Substitutions in an antibody Fv modelled against an archaeal ArsR family regulator

The target was an ArsR family transcriptional regulator, or possibly one domain of it, from a Candidatus Bathyarchaeota archaeon. Its site spanned helices, strands and adjoining loops. All structures and binding outcomes described here were computed, and none was tested experimentally.

Target sequence: MRKKMNIDDLIMEVLREAGRPLTTVEIADMVLAKKEVCLDEIPLYLNRLEKTGLIVKKFDVKTKTYFWSLS

Starting Fv: VH: EVQLVESGGGLVQPGGSLRLSCAASGFTISDYDIHWVRQAPGKGLEWVAYIILEYDATSYADSVKGRFTISADTSKNTAYLQMNSLRAEDTAVYYCARPDIGGTPILAYWGQGTLVTVSS VL: DIQMTQSPSSLSASVGDRVTITCRASQSIASLLAWYQQKPGKAPKLLIYSASSLQSGVPSRFSGSRSGTDFTLTISSLQPEDFATYYCQQAAMMSPTFGQGTKVEIK

This is the structural model for those sequences.
Amino acid sequence: MRKKMNIDDLIMEVLREAGRPLTTVEIADMVLAKKEVCLDEIPLYLNRLEKTGLIVKKFDVKTKTYFWSLS
Amino acid sequence: EVQLVESGGGLVQPGGSLRLSCAASGFTISDYDIHWVRQAPGKGLEWVAYIILEYDATSYADSVKGRFTISADTSKNTAYLQMNSLRAEDTAVYYCARPDIGGTPILAYWGQGTLVTVSS
Amino acid sequence: DIQMTQSPSSLSASVGDRVTITCRASQSIASLLAWYQQKPGKAPKLLIYSASSLQSGVPSRFSGSRSGTDFTLTISSLQPEDFATYYCQQAAMMSPTFGQGTKVEIK
């Protein structure tokens, strides 16, 4: 039985590989680079993952962006 | 149902002040970034300010920095834009807006706008 | 700051025409781009979010695409209600930037 890698798995993989907090743009570009995804709704997936407690978000006032990291 | 209603616009002389209100219903303003966006007559859209109550964070466009202050009263579920030292170039329709998904300013909900005219 | 360069500033078209509007970001914004439609005297209406996703209630004749930092809004068959001004907007930063707008007029 074949299992398709879903967007949540790709986001978690990208965050593990980076080893640092990433911006939404960085995550979207790195997920796209894996060519597993045609989806343009990365913010939706990030918000859902954050609600599960698997990732955390922090707002950076200087850059005016959110950063995402593993819990 | 999500609604945003602006009020407080009007005619004011250069150097004057106005306070705009953005009354929210159908959601709690502390859960979303709230934005002000303006549009001068016959011109394009210009972002003015945001407030992110969760992080106690505000930001302003360079064109209004030091003159405008965004704030909110959570007990009234209302955001405000205090506009001081008004200039002719501040003449515009002022919209408040919020995203569908907090944290990304893809502005899904807009008010009807309130007109501010700065004229002698 | 991220600049959004939108083209053309205006165009004339007939009902049924295919219309294409482009927008270029000054740096990578991934797919964090929105398209808005605005009719005179009305607030902007969100059409497309995340570069290519249709907002609920938006007709399927509207589509968006991305190639690098270049973004396109396409109306496959222009309808009378589509004569309006269209804006792109980057959503990569919490302080968004809009393109200057494209006015779509009847020919």

Heavy and light chain residues carry the prefixes H: and L:, target residues carry none, and numbering is sequential along each chain rather than by an antibody scheme. In the starting model, CDR-H2 and CDR-L3 lay against the strand residues F59, K64 and Y66. CDR-H3 met the helical residues P43, L44 and N47, while the rest of the light chain reached V25, D29, D40 and E41. Each mutant was built on and compared with the reference, the best design up to that point.

L:Y49I did essentially nothing to predicted binding, and the reference was unchanged. The framework tyrosine had packed against E41 and hydrogen bonded to it, a bond that an isoleucine side chain cannot make. The mutant could not be placed reliably on the target, so its contacts were unknown.

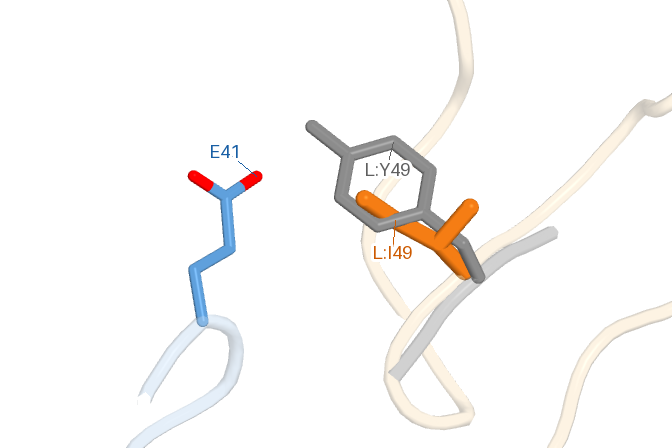
L:Y49I beside E41, with the old side chain in gray, the new one in orange and the target in blue. Only one of the repeated predictions is pictured each time, with dashes for its possible hydrogen bonds; only those that persist from model to model count as bonds in the text.

With H:G103E, the modelled affinity was higher, and this mutant became the reference. The CDR-H3 glycine had only grazed Y66. Glutamate formed a salt bridge with K57, hydrogen bonded to N47 and packed against K57, Y66 and W68, while H:E54 also gained a salt bridge with K57. These additions apparently outweighed the nearby like charge of E50.

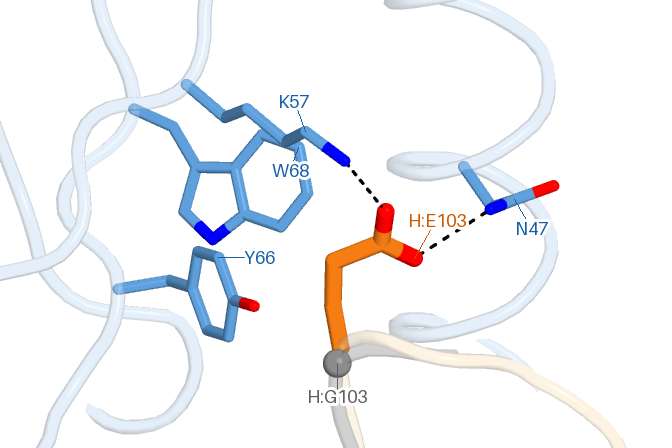
H:G103E with N47, K57, Y66 and W68.

The H:Y55Q/L:I29S/L:A30S form was predicted to grip the target far less tightly and was discarded. In the reference, H:Y55 of CDR-H2 packed on F59 and Y66, while in CDR-L1, L:A30 rested on V25 and L:I29 brushed it. No dependable pose emerged for the mutant. Loss of nonpolar surface in two regions was a plausible cause, but no single substitution could be blamed.

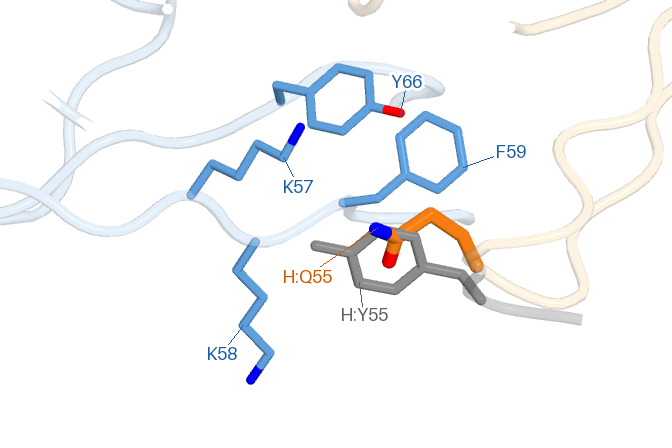
H:Y55Q with K57, K58, F59 and Y66.

Under H:P99G/H:E103D/H:T104L, all in CDR-H3, the target was expected to be held more weakly, so the reference stood. The shorter aspartate kept the K57 salt bridge but no longer reached N47 or W68. Leucine packed on P43 as threonine had, and position 99 made no consistent contact in either form. The salt bridge from H:E54 to K57, the packing of H:I101 on N47 and the hydrogen bond from L:Y49 to E41 also disappeared. Shorter reach and a looser loop may both have contributed.

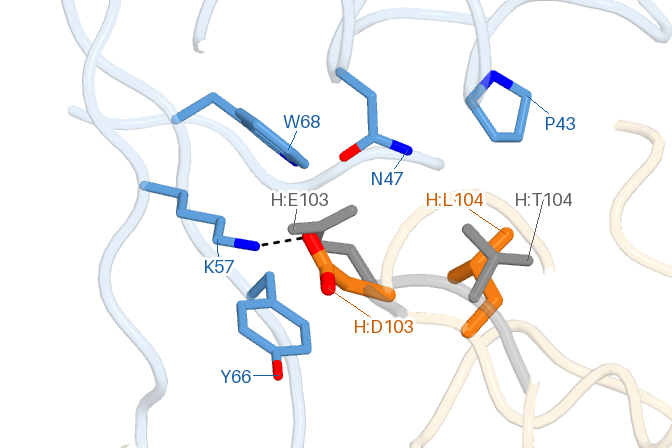
H:E103D/H:T104L with P43, N47, K57, Y66 and W68.

Given H:I101Y, the Fv was predicted to bind about as well as before, and the substitution was not adopted. The CDR-H3 isoleucine had packed on L44 and N47. Tyrosine kept that packing, extended it to P43 and hydrogen bonded to the L44 backbone. The larger ring evidently fitted, although its extra contacts brought no clear benefit in this background.

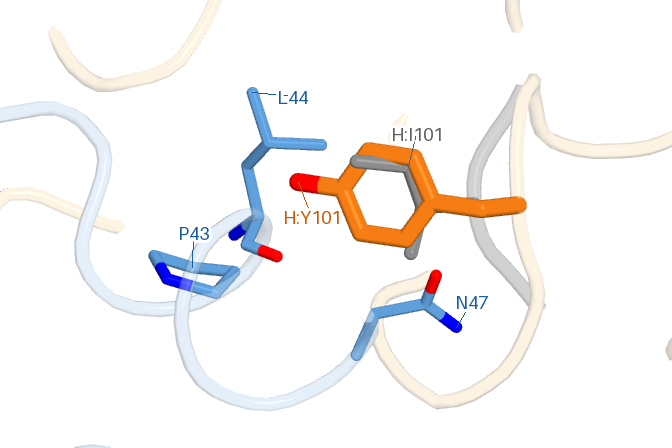
H:I101Y with P43, L44 and N47.

Relative to the reference, L:S28D/L:S52Q/L:S53D gave an equivalent binder in the model and was not retained. In CDR-L1, a serine hydrogen bond to D29 gave way to an aspartate near that like charge. In CDR-L2, L:Q52 kept the hydrogen bond to D40 and added packing, while L:D53 pressed against the acidic D40, which serine had scarcely reached. Added packing may have offset the repulsion.

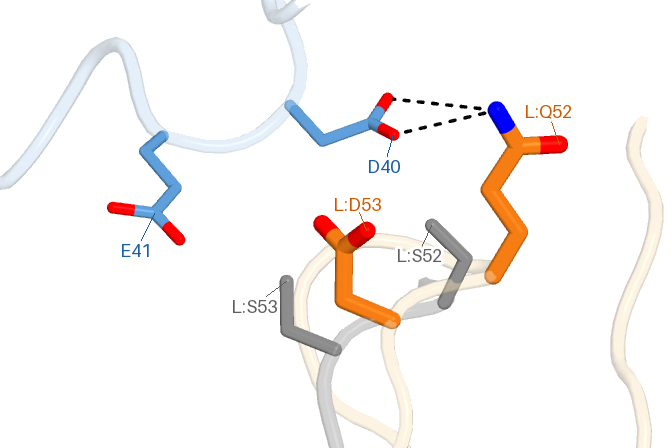
L:S53D/L:S52Q with D40 and E41.

L:Y49K improved predicted binding and was carried forward. The tyrosine hydrogen bond to E41 was lost, and lysine made only marginal contact with that residue in this model. Direct contacts therefore did not explain the gain, although a positive charge near D40 and E41 could have been favorable even at a distance.

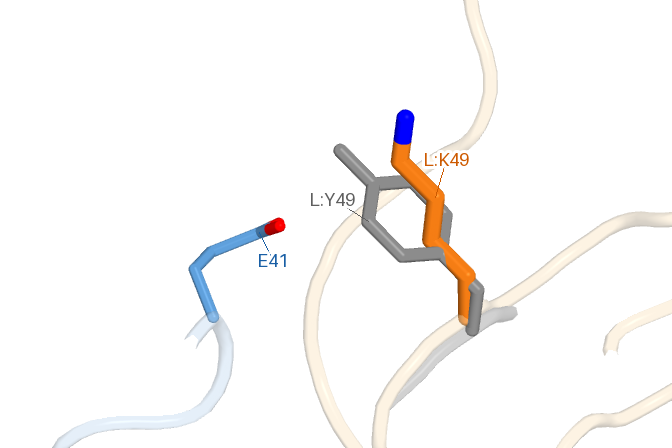
L:Y49K beside E41.

The computed affinity of the L:K49H mutant was lower, and lysine stayed. Histidine packed on E41 more closely than lysine had, but it is mostly uncharged at neutral pH. Together with the similar outcomes for tyrosine and isoleucine, this suggested that charge mattered more than packing at this framework position.

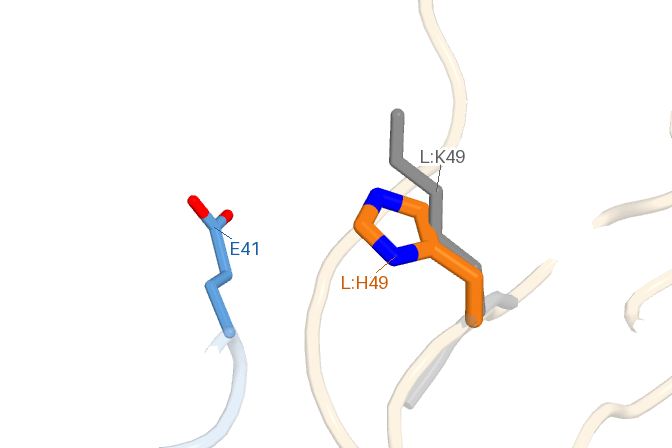
L:K49H beside E41.

Built on the reference containing L:K49, the H:I101Y form was predicted to grip the target more tightly and became the new reference. Tyrosine again extended the isoleucine's packing on L44 and N47 to P43, but this time it hydrogen bonded to E41, and L:S53 also came to pack on E41. The only sequence difference from the earlier H:I101Y mutant was at L:49, so replacing that tyrosine may have freed E41 for a new partner.

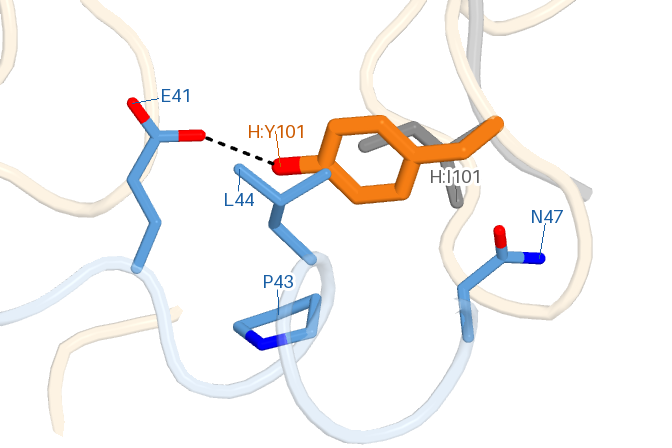
H:I101Y with E41, P43, L44 and N47.

With H:I106T, the model held the target more tightly, and the substitution was kept. Neither residue at this CDR-H3 position made lasting contact with the target. However, H:Y101 gained packing on E41 and a hydrogen bond to the L44 backbone. The smaller, more polar threonine probably acted indirectly, by changing how the loop settled.

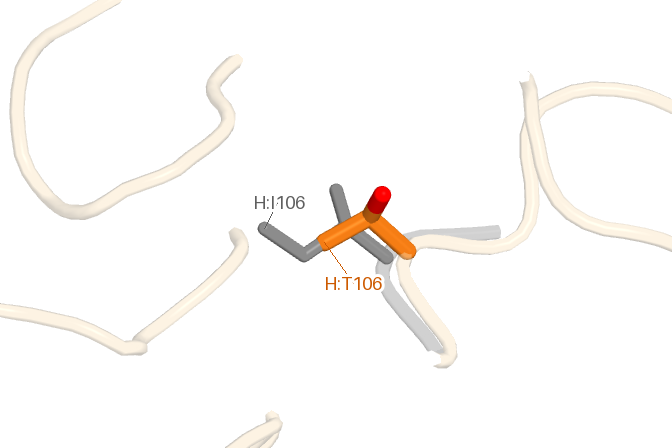
H:I106T, with no target residue close enough to be drawn.

Given H:Y55E/H:G102L/L:S52F, the Fv was expected to bind better, and all three substitutions entered the reference. H:E55 preserved the tyrosine's packing on F59 and Y66 and added a hydrogen bond to Y66, so an aromatic ring was not essential there. H:L102 lightly touched N47, K57 and Y66, where glycine had skimmed only N47. L:F52 packed on L39, a nonpolar partner that serine had hardly reached. H:Y50 lost contact with F59, and L:S53 with E41. The net gain could not be assigned to any one substitution.

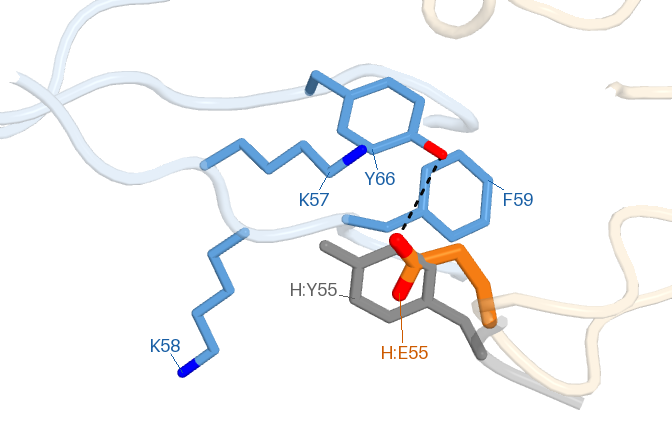
H:Y55E with K57, K58, F59 and Y66.

L:A30R made the Fv a much poorer predicted binder and was rejected. The CDR-L1 alanine had packed on V25 alone. Arginine also reached A28 and D29 and formed a salt bridge with D29, but the existing bridge from the framework residue L:R66 to D29 was lost, as was the hydrogen bond from H:E55 to Y66. The long side chain seemed to displace an established partner and perhaps shifted the whole Fv.

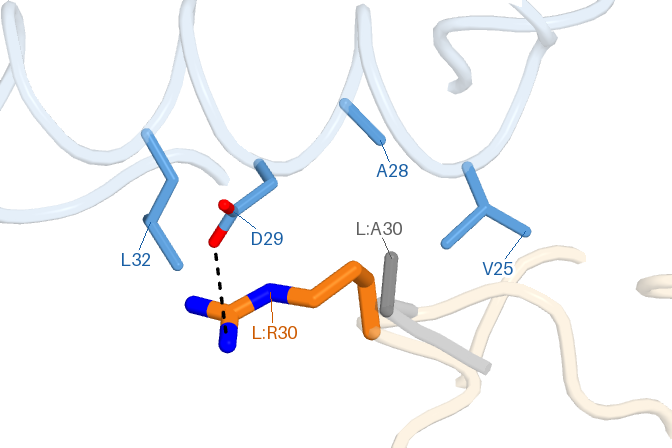
L:A30R with V25, A28, D29 and L32.

L:S31M had essentially no effect on modelled binding and was not carried forward. This CDR-L1 serine had only just reached A28, whereas methionine packed on A28, L32 and I42. The nonpolar patch accommodated the longer side chain, but the contacts did not reveal why this brought no gain.

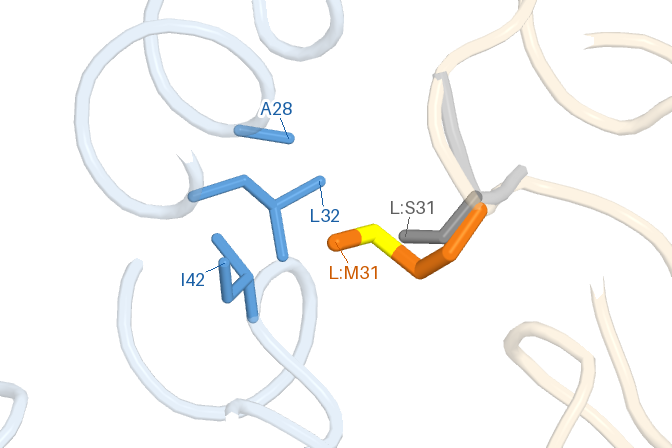
L:S31M with A28, L32 and I42.

For L:M94W, the predicted affinity was lower, leaving the reference in place. Tryptophan retained the CDR-L3 methionine's packing on F59, K64 and Y66 and its backbone hydrogen bond with K64, and it added T65. Elsewhere, H:Y50 regained F59 and H:E103 packed on N47, but H:E54 lost its salt bridge with K57, H:Y101 its packing on E41 and H:E103 its packing on Y66. The bulky, rigid ring probably unsettled the heavy chain's fit.

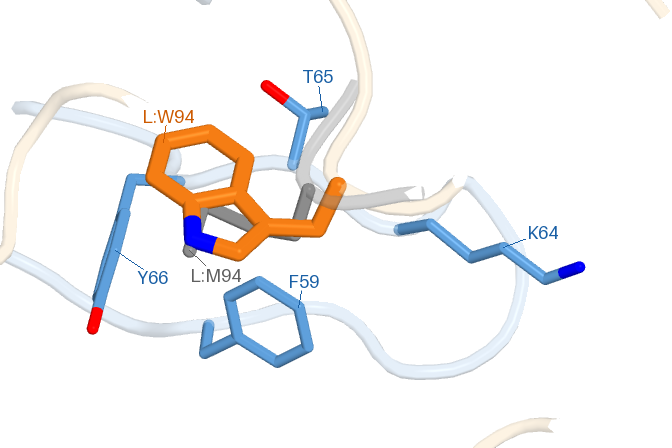
L:M94W with F59, K64, T65 and Y66.

The L:S50P form was computed to grip the target far less tightly and was set aside. The CDR-L2 serine had packed on E41, whereas proline made only glancing contact with E41 and P43, and the adjacent L:A51 came to pack on L39 and D40. Proline restricts the backbone and lacks an amide hydrogen, so it may have reshaped the loop beside L:K49.

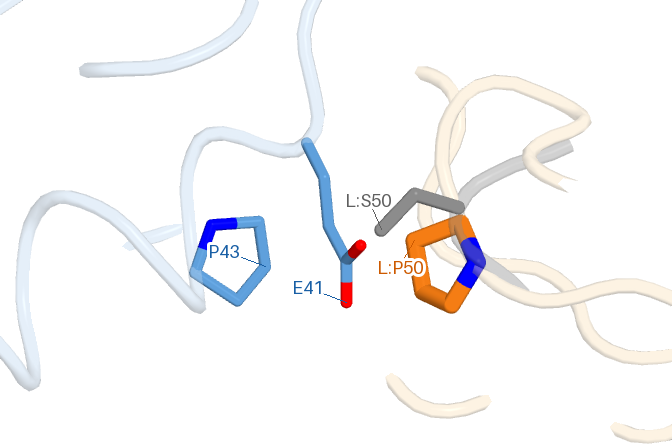
L:S50P with E41 and P43.

The best design overall carried H:Y55E/H:I101Y/H:G102L/H:G103E/H:I106T/L:Y49K/L:S52F. It was predicted to bind far better than the starting Fv, with a confidently modelled interface in which L:K49 formed a salt bridge with E41.

Final Fv: VH: EVQLVESGGGLVQPGGSLRLSCAASGFTISDYDIHWVRQAPGKGLEWVAYIILEEDATSYADSVKGRFTISADTSKNTAYLQMNSLRAEDTAVYYCARPDYLETPTLAYWGQGTLVTVSS VL: DIQMTQSPSSLSASVGDRVTITCRASQSIASLLAWYQQKPGKAPKLLIKSAFSLQSGVPSRFSGSRSGTDFTLTISSLQPEDFATYYCQQAAMMSPTFGQGTKVEIK

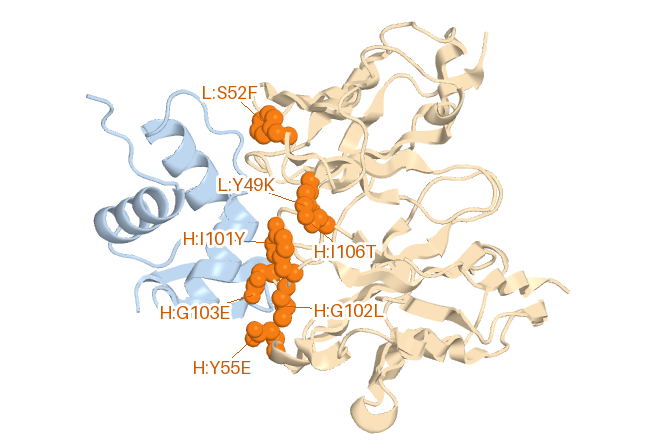
The whole final complex, with the target in pale blue, the Fv in pale orange and side chains that differ from the start as orange spheres.

Overall, the predictions favored complementary charges combined with packing that left existing contacts intact. On the strand side, they favored glutamate at H:103, long enough to reach N47 and W68 while sharing K57 with H:E54. F59, K64 and Y66 were covered by H:I52, H:E55, H:A57, H:S59, L:M93 and a flexible methionine at L:94. Around E41, the preferred arrangement was lysine at L:49, serine at L:50 and tyrosine at H:101, which also spanned P43, L44 and N47 and was apparently helped by threonine at H:106. Near V25, it was a small residue at L:30 alongside L:L32, leaving D29 to L:R66. H:E55, H:L102 and L:F52 were supported only as a group.

The predictions disfavored arginine at L:30, tryptophan at L:94, proline at L:50 and histidine in place of L:K49. They also disfavored the combined polar substitutions at H:55, L:29 and L:30, and the CDR-H3 set that shortened H:E103. Additional contacts alone were a poor guide to predicted binding, particularly when they came at the cost of an established salt bridge.